Client: What is the starting design, and how does it sit on its target?

Consultant: It is a nanobody against a helix-turn-helix transcriptional regulator from Actinomycetes.

Target sequence: MSTTVEPLTVTARRWAHGWELIISEDDATQVRSLAHARQQVRDYLDTIDPDTDHSEVEIRLIPEEGADQIEQARRARQEAEAAEAQAAQAIREVVADLRHRRGYSITDTAALLGLSRGRISQLEQARSRAA

Starting nanobody: QVQLVESGGGSVQAGGSLRLSCAASGQIDDIFTMGWFRQAPGKEREGVAALSTGTGRTYYADSVKGRFTVSLDNAKNTVYLQMNSLKPEDTALYYCAAQTGPFIRIGRPSLYDYWGQGTQVTVSA

The predicted pose of the binder on its target:
Amino acid sequence: MSTTVEPLTVTARRWAHGWELIISEDDATQVRSLAHARQQVRDYLDTIDPDTDHSEVEIRLIPEEGADQIEQARRARQEAEAAEAQAAQAIREVVADLRHRRGYSITDTAALLGLSRGRISQLEQARSRAA
Amino acid sequence: QVQLVESGGGSVQAGGSLRLSCAASGQIDDIFTMGWFRQAPGKEREGVAALSTGTGRTYYADSVKGRFTVSLDNAKNTVYLQMNSLKPEDTALYYCAAQTGPFIRIGRPSLYDYWGQGTQVTVSA
Repeated sequence: MSTTVEPLTVTARRWAHGWELIISEDDATQVRSLAHARQQVRDYLDTIDPDTDHSEVEIRLIPEEGADQIEQARRARQEAEAAEAQAAQAIREVVADLRHRRGYSITDTAALLGLSRGRISQLEQARSRAA
Repeated sequence: QVQLVESGGGSVQAGGSLRLSCAASGQIDDIFTMGWFRQAPGKEREGVAALSTGTGRTYYADSVKGRFTVSLDNAKNTVYLQMNSLKPEDTALYYCAAQTGPFIRIGRPSLYDYWGQGTQVTVSA
């Protein structure tokens, strides 16, 4: 029976009095709130296989409806965070190039990048620490 | 305390149909799951079908999927097992079982607290 040890994927289906937790075609359990879902599944595993320690089993809850939208939102957030980090690095590199390799003033560098003079100074300071 | 009484067993030829009934009485308000098990001579008891009394979701052993249907009449507190396209391999003593715990696993008799006496189903070739 217990064939999916890590991670164990459990489908959550909303119904009138709570959530059905579908572990496989052959087994399920229920909770009133998903806050208790992982413990309920762990209690199930302890009941059917009492000789195994299930405290470390990773339980992945996936709703029957809305799972694609949740995953799409999570992925978009990760991509935005990565893009933001790449842009921050690119700006630091441009500031270093303009300020030090080409010898432009802070004022001229700020004008070219559309940033304040204080922001150019911050970017130089942050680049120095990161290097 | 819960009492379970099965009925509807009998003999049929292969390809035939039977409908088993299981009437529940007593303190039935706490029942989460009702199910059917069967045991052929010389074999271990195996799960056949189960039904969640709350959600109405049904569960079936692979060997009976598409041929058997479990259902519940809440007004009569009776669960049914409609068995179609019967095979000689379906010959067994069929038990109704009930569970008050929240866990459903079709093939696990230890999860069931109450059992009926069984009804015989015999399918001849």

Every structure and binding outcome here is computed, and none is measured. Numbering runs sequentially along each chain rather than following an antibody scheme.

The nanobody's CDR3 lies along a target strand, with backbone hydrogen bonds from P102, I104 and I106 to the target's T29, A28 and D26, respectively. Its F103 and R108 reach a neighbouring helix. In CDR2, T55 rests on the target's W15, while R57 and Y59 meet the target's E20. This design is the first baseline, and any variant that improves on the baseline replaces it.

Client: R105 in CDR3 lies against the target's M1, D27 and Y44. What does R105M do?

Consultant: The variant is a poorer predicted binder, so arginine stays. No reliable pose emerges, but methionine keeps much of the length while dropping the charge, which may matter beside the target's acidic D27.

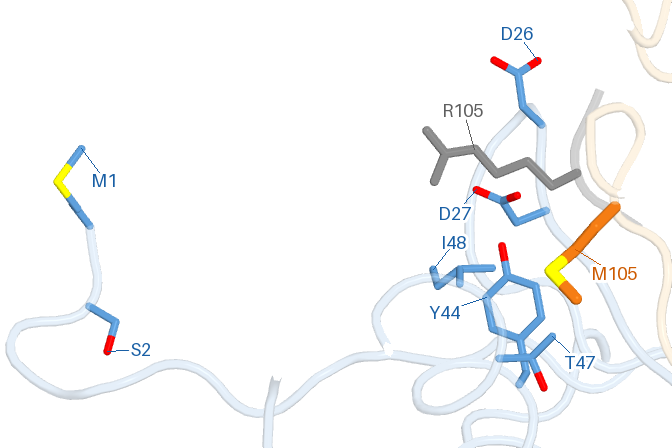
R105M near the target's D27, Y44 and I48, with the old side chain gray, the new one orange and target residues blue. These views use one predicted model apiece and draw its polar contacts as dashes; the text counts only contacts that most of the models share.

Client: I104 pairs its backbone with the target's A28. How about I104M?

Consultant: That is predicted to be neutral, and the baseline is unchanged. The variant's placement is uncertain. Backbone pairing needs no particular side chain, so one aliphatic residue may serve about as well as another.

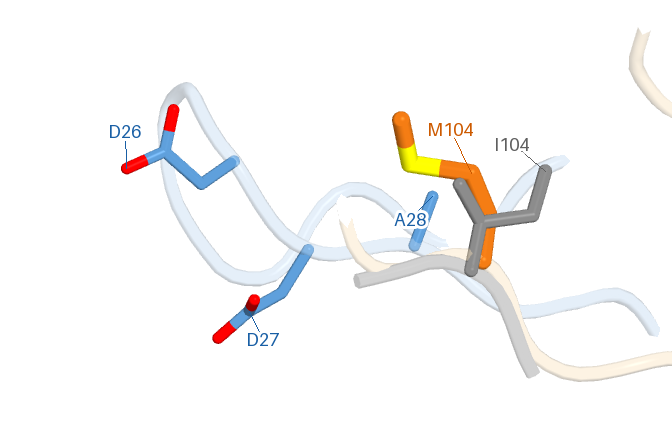
I104M beside the target's D26, D27 and A28.

Client: S52 in CDR2 has no consistent contact with the target. What happens with S52N?

Consultant: The modelled interaction gets stronger, and S52N enters the baseline. N52 hydrogen-bonds to the target's Q30, although the binder's Y59 loses its bond to the target's E20. The longer amide side chain probably spans a gap that serine cannot.

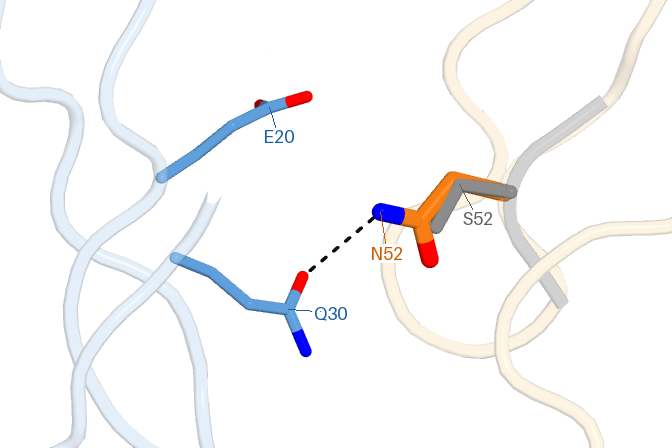
S52N with the target's E20 and Q30.

Client: And P102R, where the proline's backbone bonds to the target's T29?

Consultant: It is predicted to be strongly deleterious, so proline remains. There is no dependable pose to inspect. Proline restricts the backbone and may hold CDR3 in shape for strand pairing, which a bulky, flexible arginine might disturb.

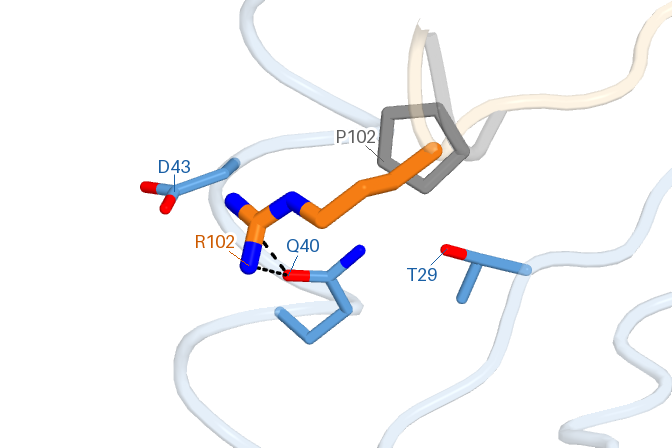
P102R near the target's T29, Q40 and D43.

Client: Take Y59G with F103E. Y59 rests on the target's D26 and A28, and F103 on its T29, Q40, D43, Y44 and T47.

Consultant: This variant is a far poorer predicted binder and is dropped. It has no trustworthy pose. Both aromatic rings disappear, and a negative charge lands where F103 met the target's D43. Either mutation could be costly, and their effects cannot be separated here.

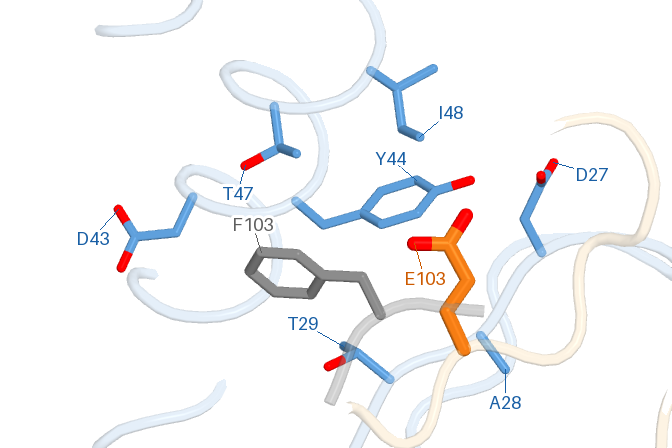
F103E near the target's T29, D43, Y44 and T47, with the variant laid onto the earlier design's pose.

Client: What about F103Y alone, at that same patch of helix and strand?

Consultant: The mutation is predicted to be harmful, and F103 is retained. The pose is unresolved, but tyrosine adds only a hydroxyl, so the site may lack room or a bonding partner for that group.

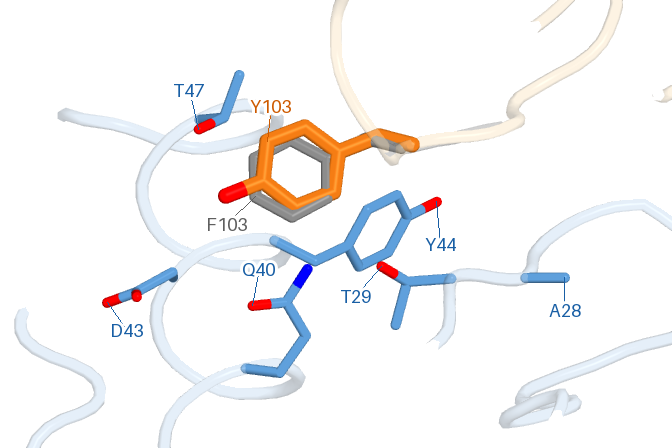
F103Y among the target's T29, Q40, D43, Y44 and T47.

Client: R57 forms a salt bridge with the target's E20, touches its I22 and sits near its positively charged R13. How does R57M fare?

Consultant: The modelled interaction gets much weaker, and R57 stays. No pose is clear enough to read. Methionine would remove any repulsion from the target's R13 but cannot form the salt bridge, which suggests the attraction matters more.

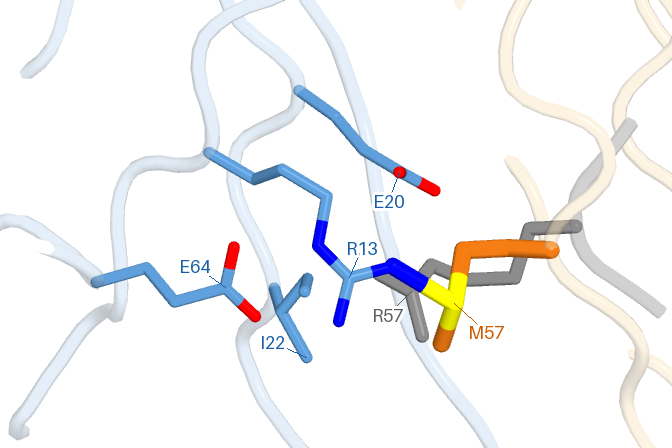
R57M near the target's R13, E20 and I22.

Client: I106 meets the target's D26 through both backbone pairing and packing. What comes of I106F?

Consultant: It is predicted to be beneficial and is carried forward. F106 keeps both interactions, while the binder's Y59 no longer touches the target's A28. The ring may cover the target's D26 more fully, though the contacts themselves do not explain the gain.

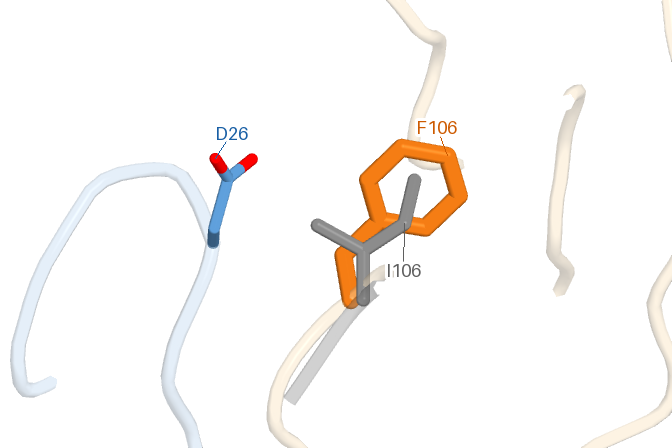
I106F against the target's D26.

Client: Suppose Y59F is combined with F103E. Y59 now touches just the target's D26, and F103 still covers the patch around its Y44.

Consultant: The pair is predicted to be severely harmful, and neither is kept. Again there is no convincing pose. F103E is common to both paired variants, and this one retains a ring at binder position 59, so suspicion falls on the glutamate. No variant tests it alone, however.

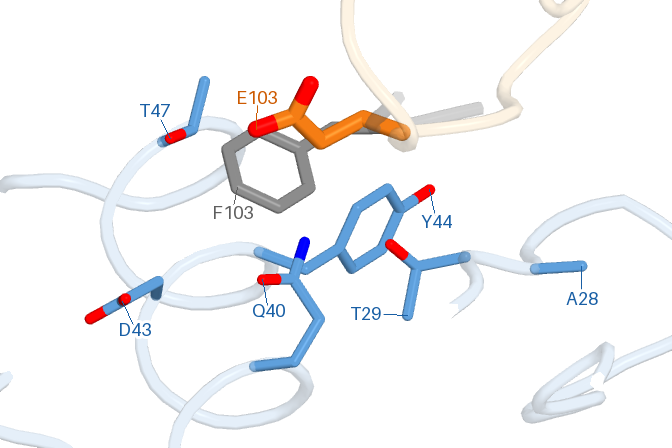
F103E near the target's Q40, D43, Y44 and T47.

Client: In this baseline, I104 packs against the target's A28 and makes backbone hydrogen bonds to its A28 and Y44. What does I104F give?

Consultant: A better predicted binder, which becomes the baseline. F104 preserves those bonds and shifts its packing to the target's D26. Elsewhere, the binder's N52 loses its bond to the target's Q30, and R108 stops packing on the target's I48. The binder's D62 also leaves the similarly charged target E25. A broad ring may suit the strand's surface, and reduced repulsion could contribute.

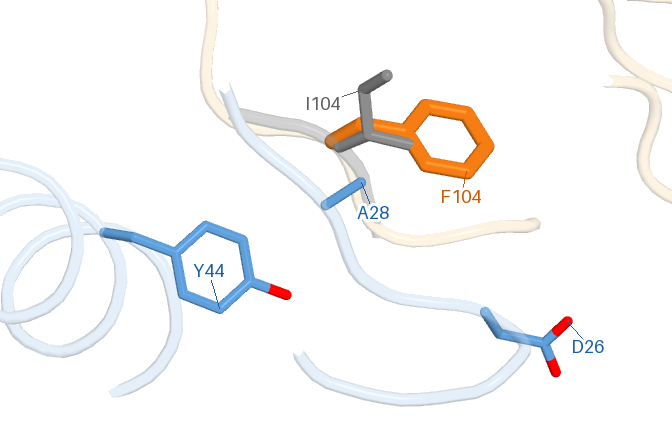
I104F with the target's D26, A28 and Y44.

Client: F103 now lies against the target's Q40, D43, Y44 and T47. How does F103Y do in this setting?

Consultant: It is predicted to be deleterious here too, so phenylalanine stays. Y103 touches the same helix residues, and its hydroxyl gains no hydrogen bond to the target. The contacts show no obvious fault, but partly burying an unpaired polar group would fit both tyrosine results.

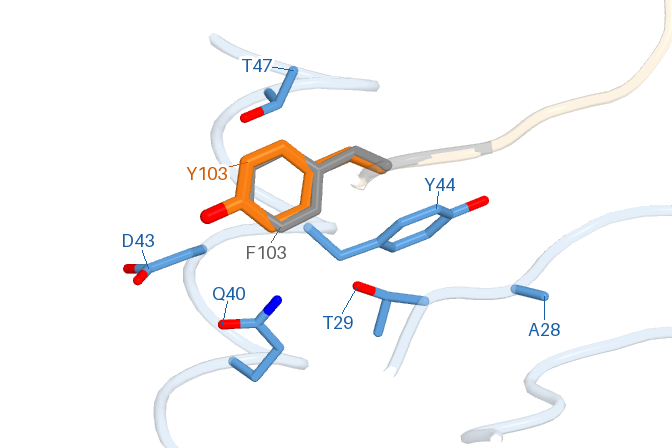
F103Y against the target's Q40, D43, Y44 and T47.

Client: R105 now forms a salt bridge with the target's D27 and leans on its I48. What about R105H?

Consultant: The modelled interaction becomes far weaker, and the mutation is discarded. H105 still touches the target's D27 but loses the salt bridge. Both it and the binder's L111 leave the target's I48, and extra packing by F104 and R108 does not appear to compensate. Histidine is shorter and mostly uncharged, so this result and the methionine one both point to a need for positive charge.

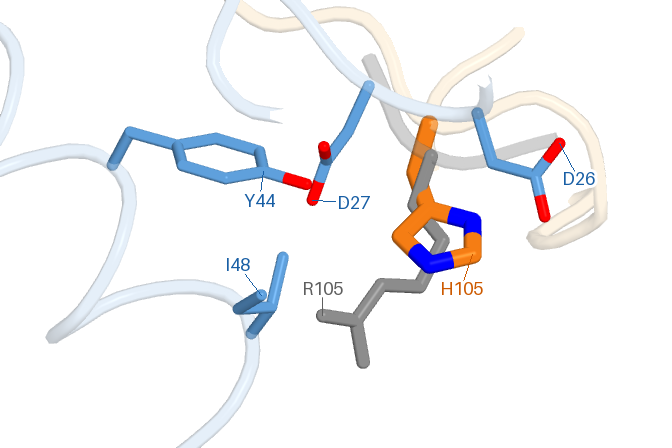
R105H near the target's D26, D27, Y44 and I48.

Client: What does Y59W do, given that the tyrosine rests on the target's D26?

Consultant: It is predicted to be harmless but no help, so the baseline stands. W59 and R57 each gain a hydrogen bond to the backbone of the target's E25, and R108 regains packing on its I48. Meanwhile, the binder's T55 and R57 stop packing on the target's E20. The gains and losses may simply cancel.

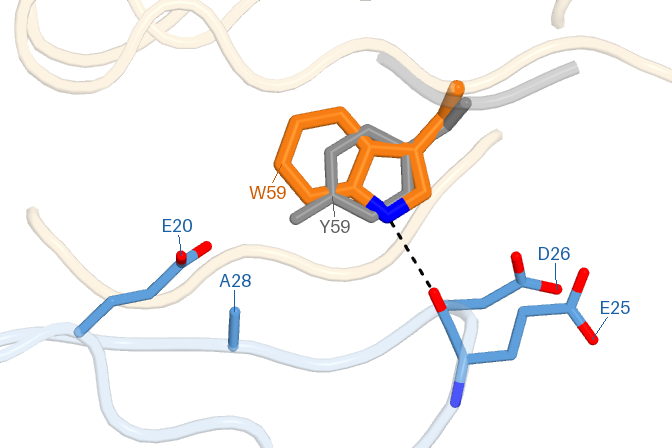
Y59W near the target's E20, E25, D26 and A28.

Client: And Y59W together with G101N? Y59 still rests on the target's D26, while G101 in CDR3 has no lasting target contact.

Consultant: Together they are predicted to be helpful, and both join the baseline. W59 and R57 again bond to the backbone of the target's E25, and N52 recovers its bond to the target's Q30. Some CDR2 packing on the target's E20 and I22 is lost.

Since Y59W alone is neutral, the difference points to G101N, either by itself or in concert with tryptophan. N101 has no steady target contact, so its effect is presumably indirect, perhaps by limiting the loop's flexibility.

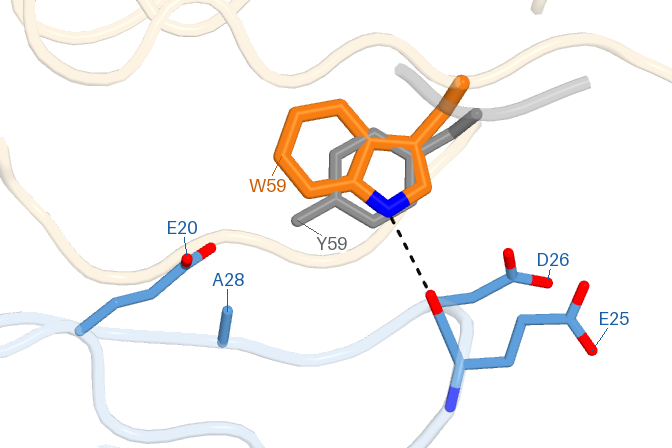
Y59W, from the variant that also carries G101N, with the target's E20, E25, D26 and A28.

Client: F32 in CDR1 packs against the target's Q30. What is the effect of F32S?

Consultant: The variant is a poorer predicted binder, so F32 remains. S32 makes no consistent contact with the target. Serine is probably too small to replace the surface that the ring offers to the target's glutamine.

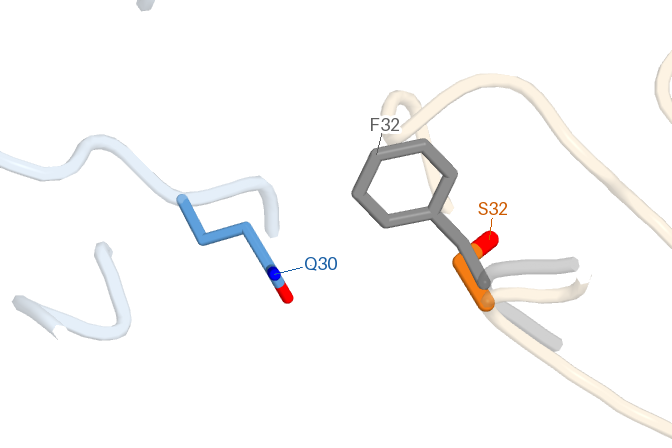
F32S beside the target's Q30.

Client: F104 packs on the target's D26, with backbone bonds to its A28 and Y44. How does F104E compare?

Consultant: It is predicted to be highly deleterious and is not adopted. The backbone bonds survive, but E104 packs on the target's A28 instead of D26. CDR2 regains packing on the target's E20 and I22, while W59 loses its bond to the target's E25. Glutamate is likely a poor match beside the target's acidic D26 and D27, even with strand pairing intact.

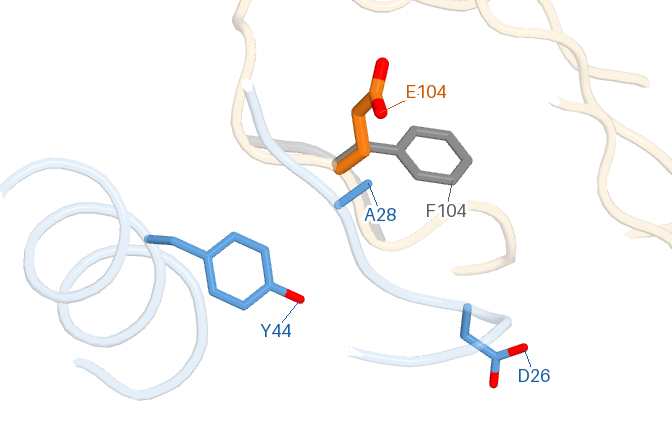
F104E with the target's D26, A28 and Y44.

Client: And F104Y, replacing that same ring on the target's D26?

Consultant: The modelled interaction gets much weaker, so F104 stays. Y104 keeps the backbone pairing with the target's A28, but lies along its A28, T29 and Q30 and hydrogen-bonds to Q30. Its packing on the target's D26 and backbone bond to Y44 disappear. CDR2 again packs on the target's E20 and I22, and both R57 and W59 lose their bonds to its E25. The hydroxyl may draw the ring into a less favorable position, so that one new hydrogen bond costs others.

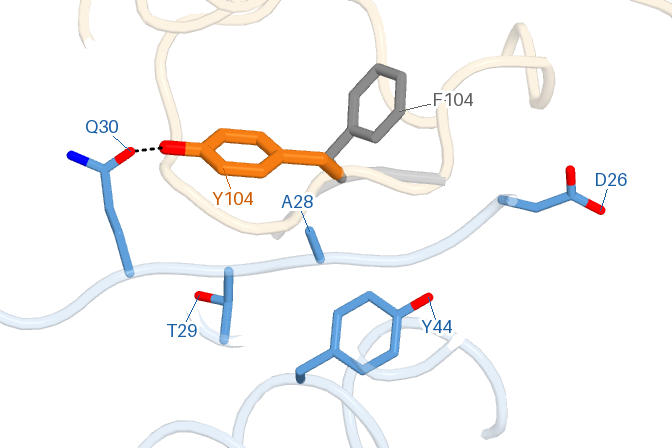
F104Y with the target's D26, A28, T29, Q30 and Y44.

Client: Which design comes out best overall?

Consultant: The one carrying S52N, Y59W, G101N, I104F and I106F. It is a far better predicted binder than the starting design, and its interface is modelled with confidence.

Final nanobody: QVQLVESGGGSVQAGGSLRLSCAASGQIDDIFTMGWFRQAPGKEREGVAALNTGTGRTWYADSVKGRFTVSLDNAKNTVYLQMNSLKPEDTALYYCAAQTNPFFRFGRPSLYDYWGQGTQVTVSA

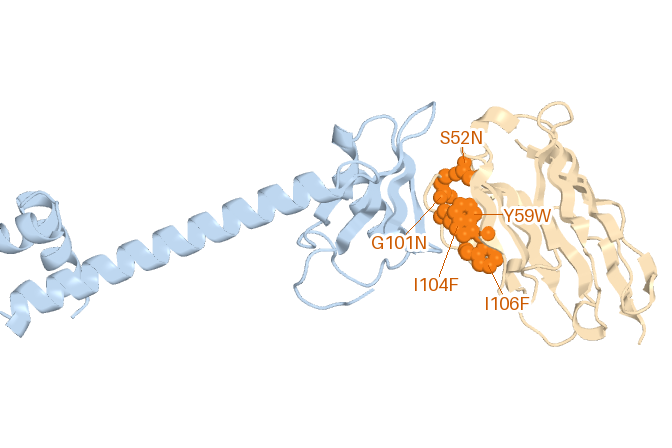
The whole final complex, with the target pale blue, the binder pale orange and side chains that differ from the start as orange spheres.

Client: So what does this target want from a binder?

Consultant: The predictions favor a CDR3 that pairs its backbone with the target's D26 to T29 stretch, with proline at binder position 102 and phenylalanine at 103, 104 and 106. F103 covers the target helix around Y44, while F104 and F106 lie on the target's D26. They also favor arginine at binder positions 57 and 105, matched to the target's E20 and D27.

Around that core, the binder's F32 and N52 supply a ring and an amide for the target's Q30, and R108 and L111 meet the target's I48. W59 with N101 is favored as a pair, though tryptophan alone brings no predicted gain.

The predictions argue against tyrosine at binder position 103 or 104, glutamate at 104 and probably 103, arginine at 102, serine at 32, and giving up either salt bridge.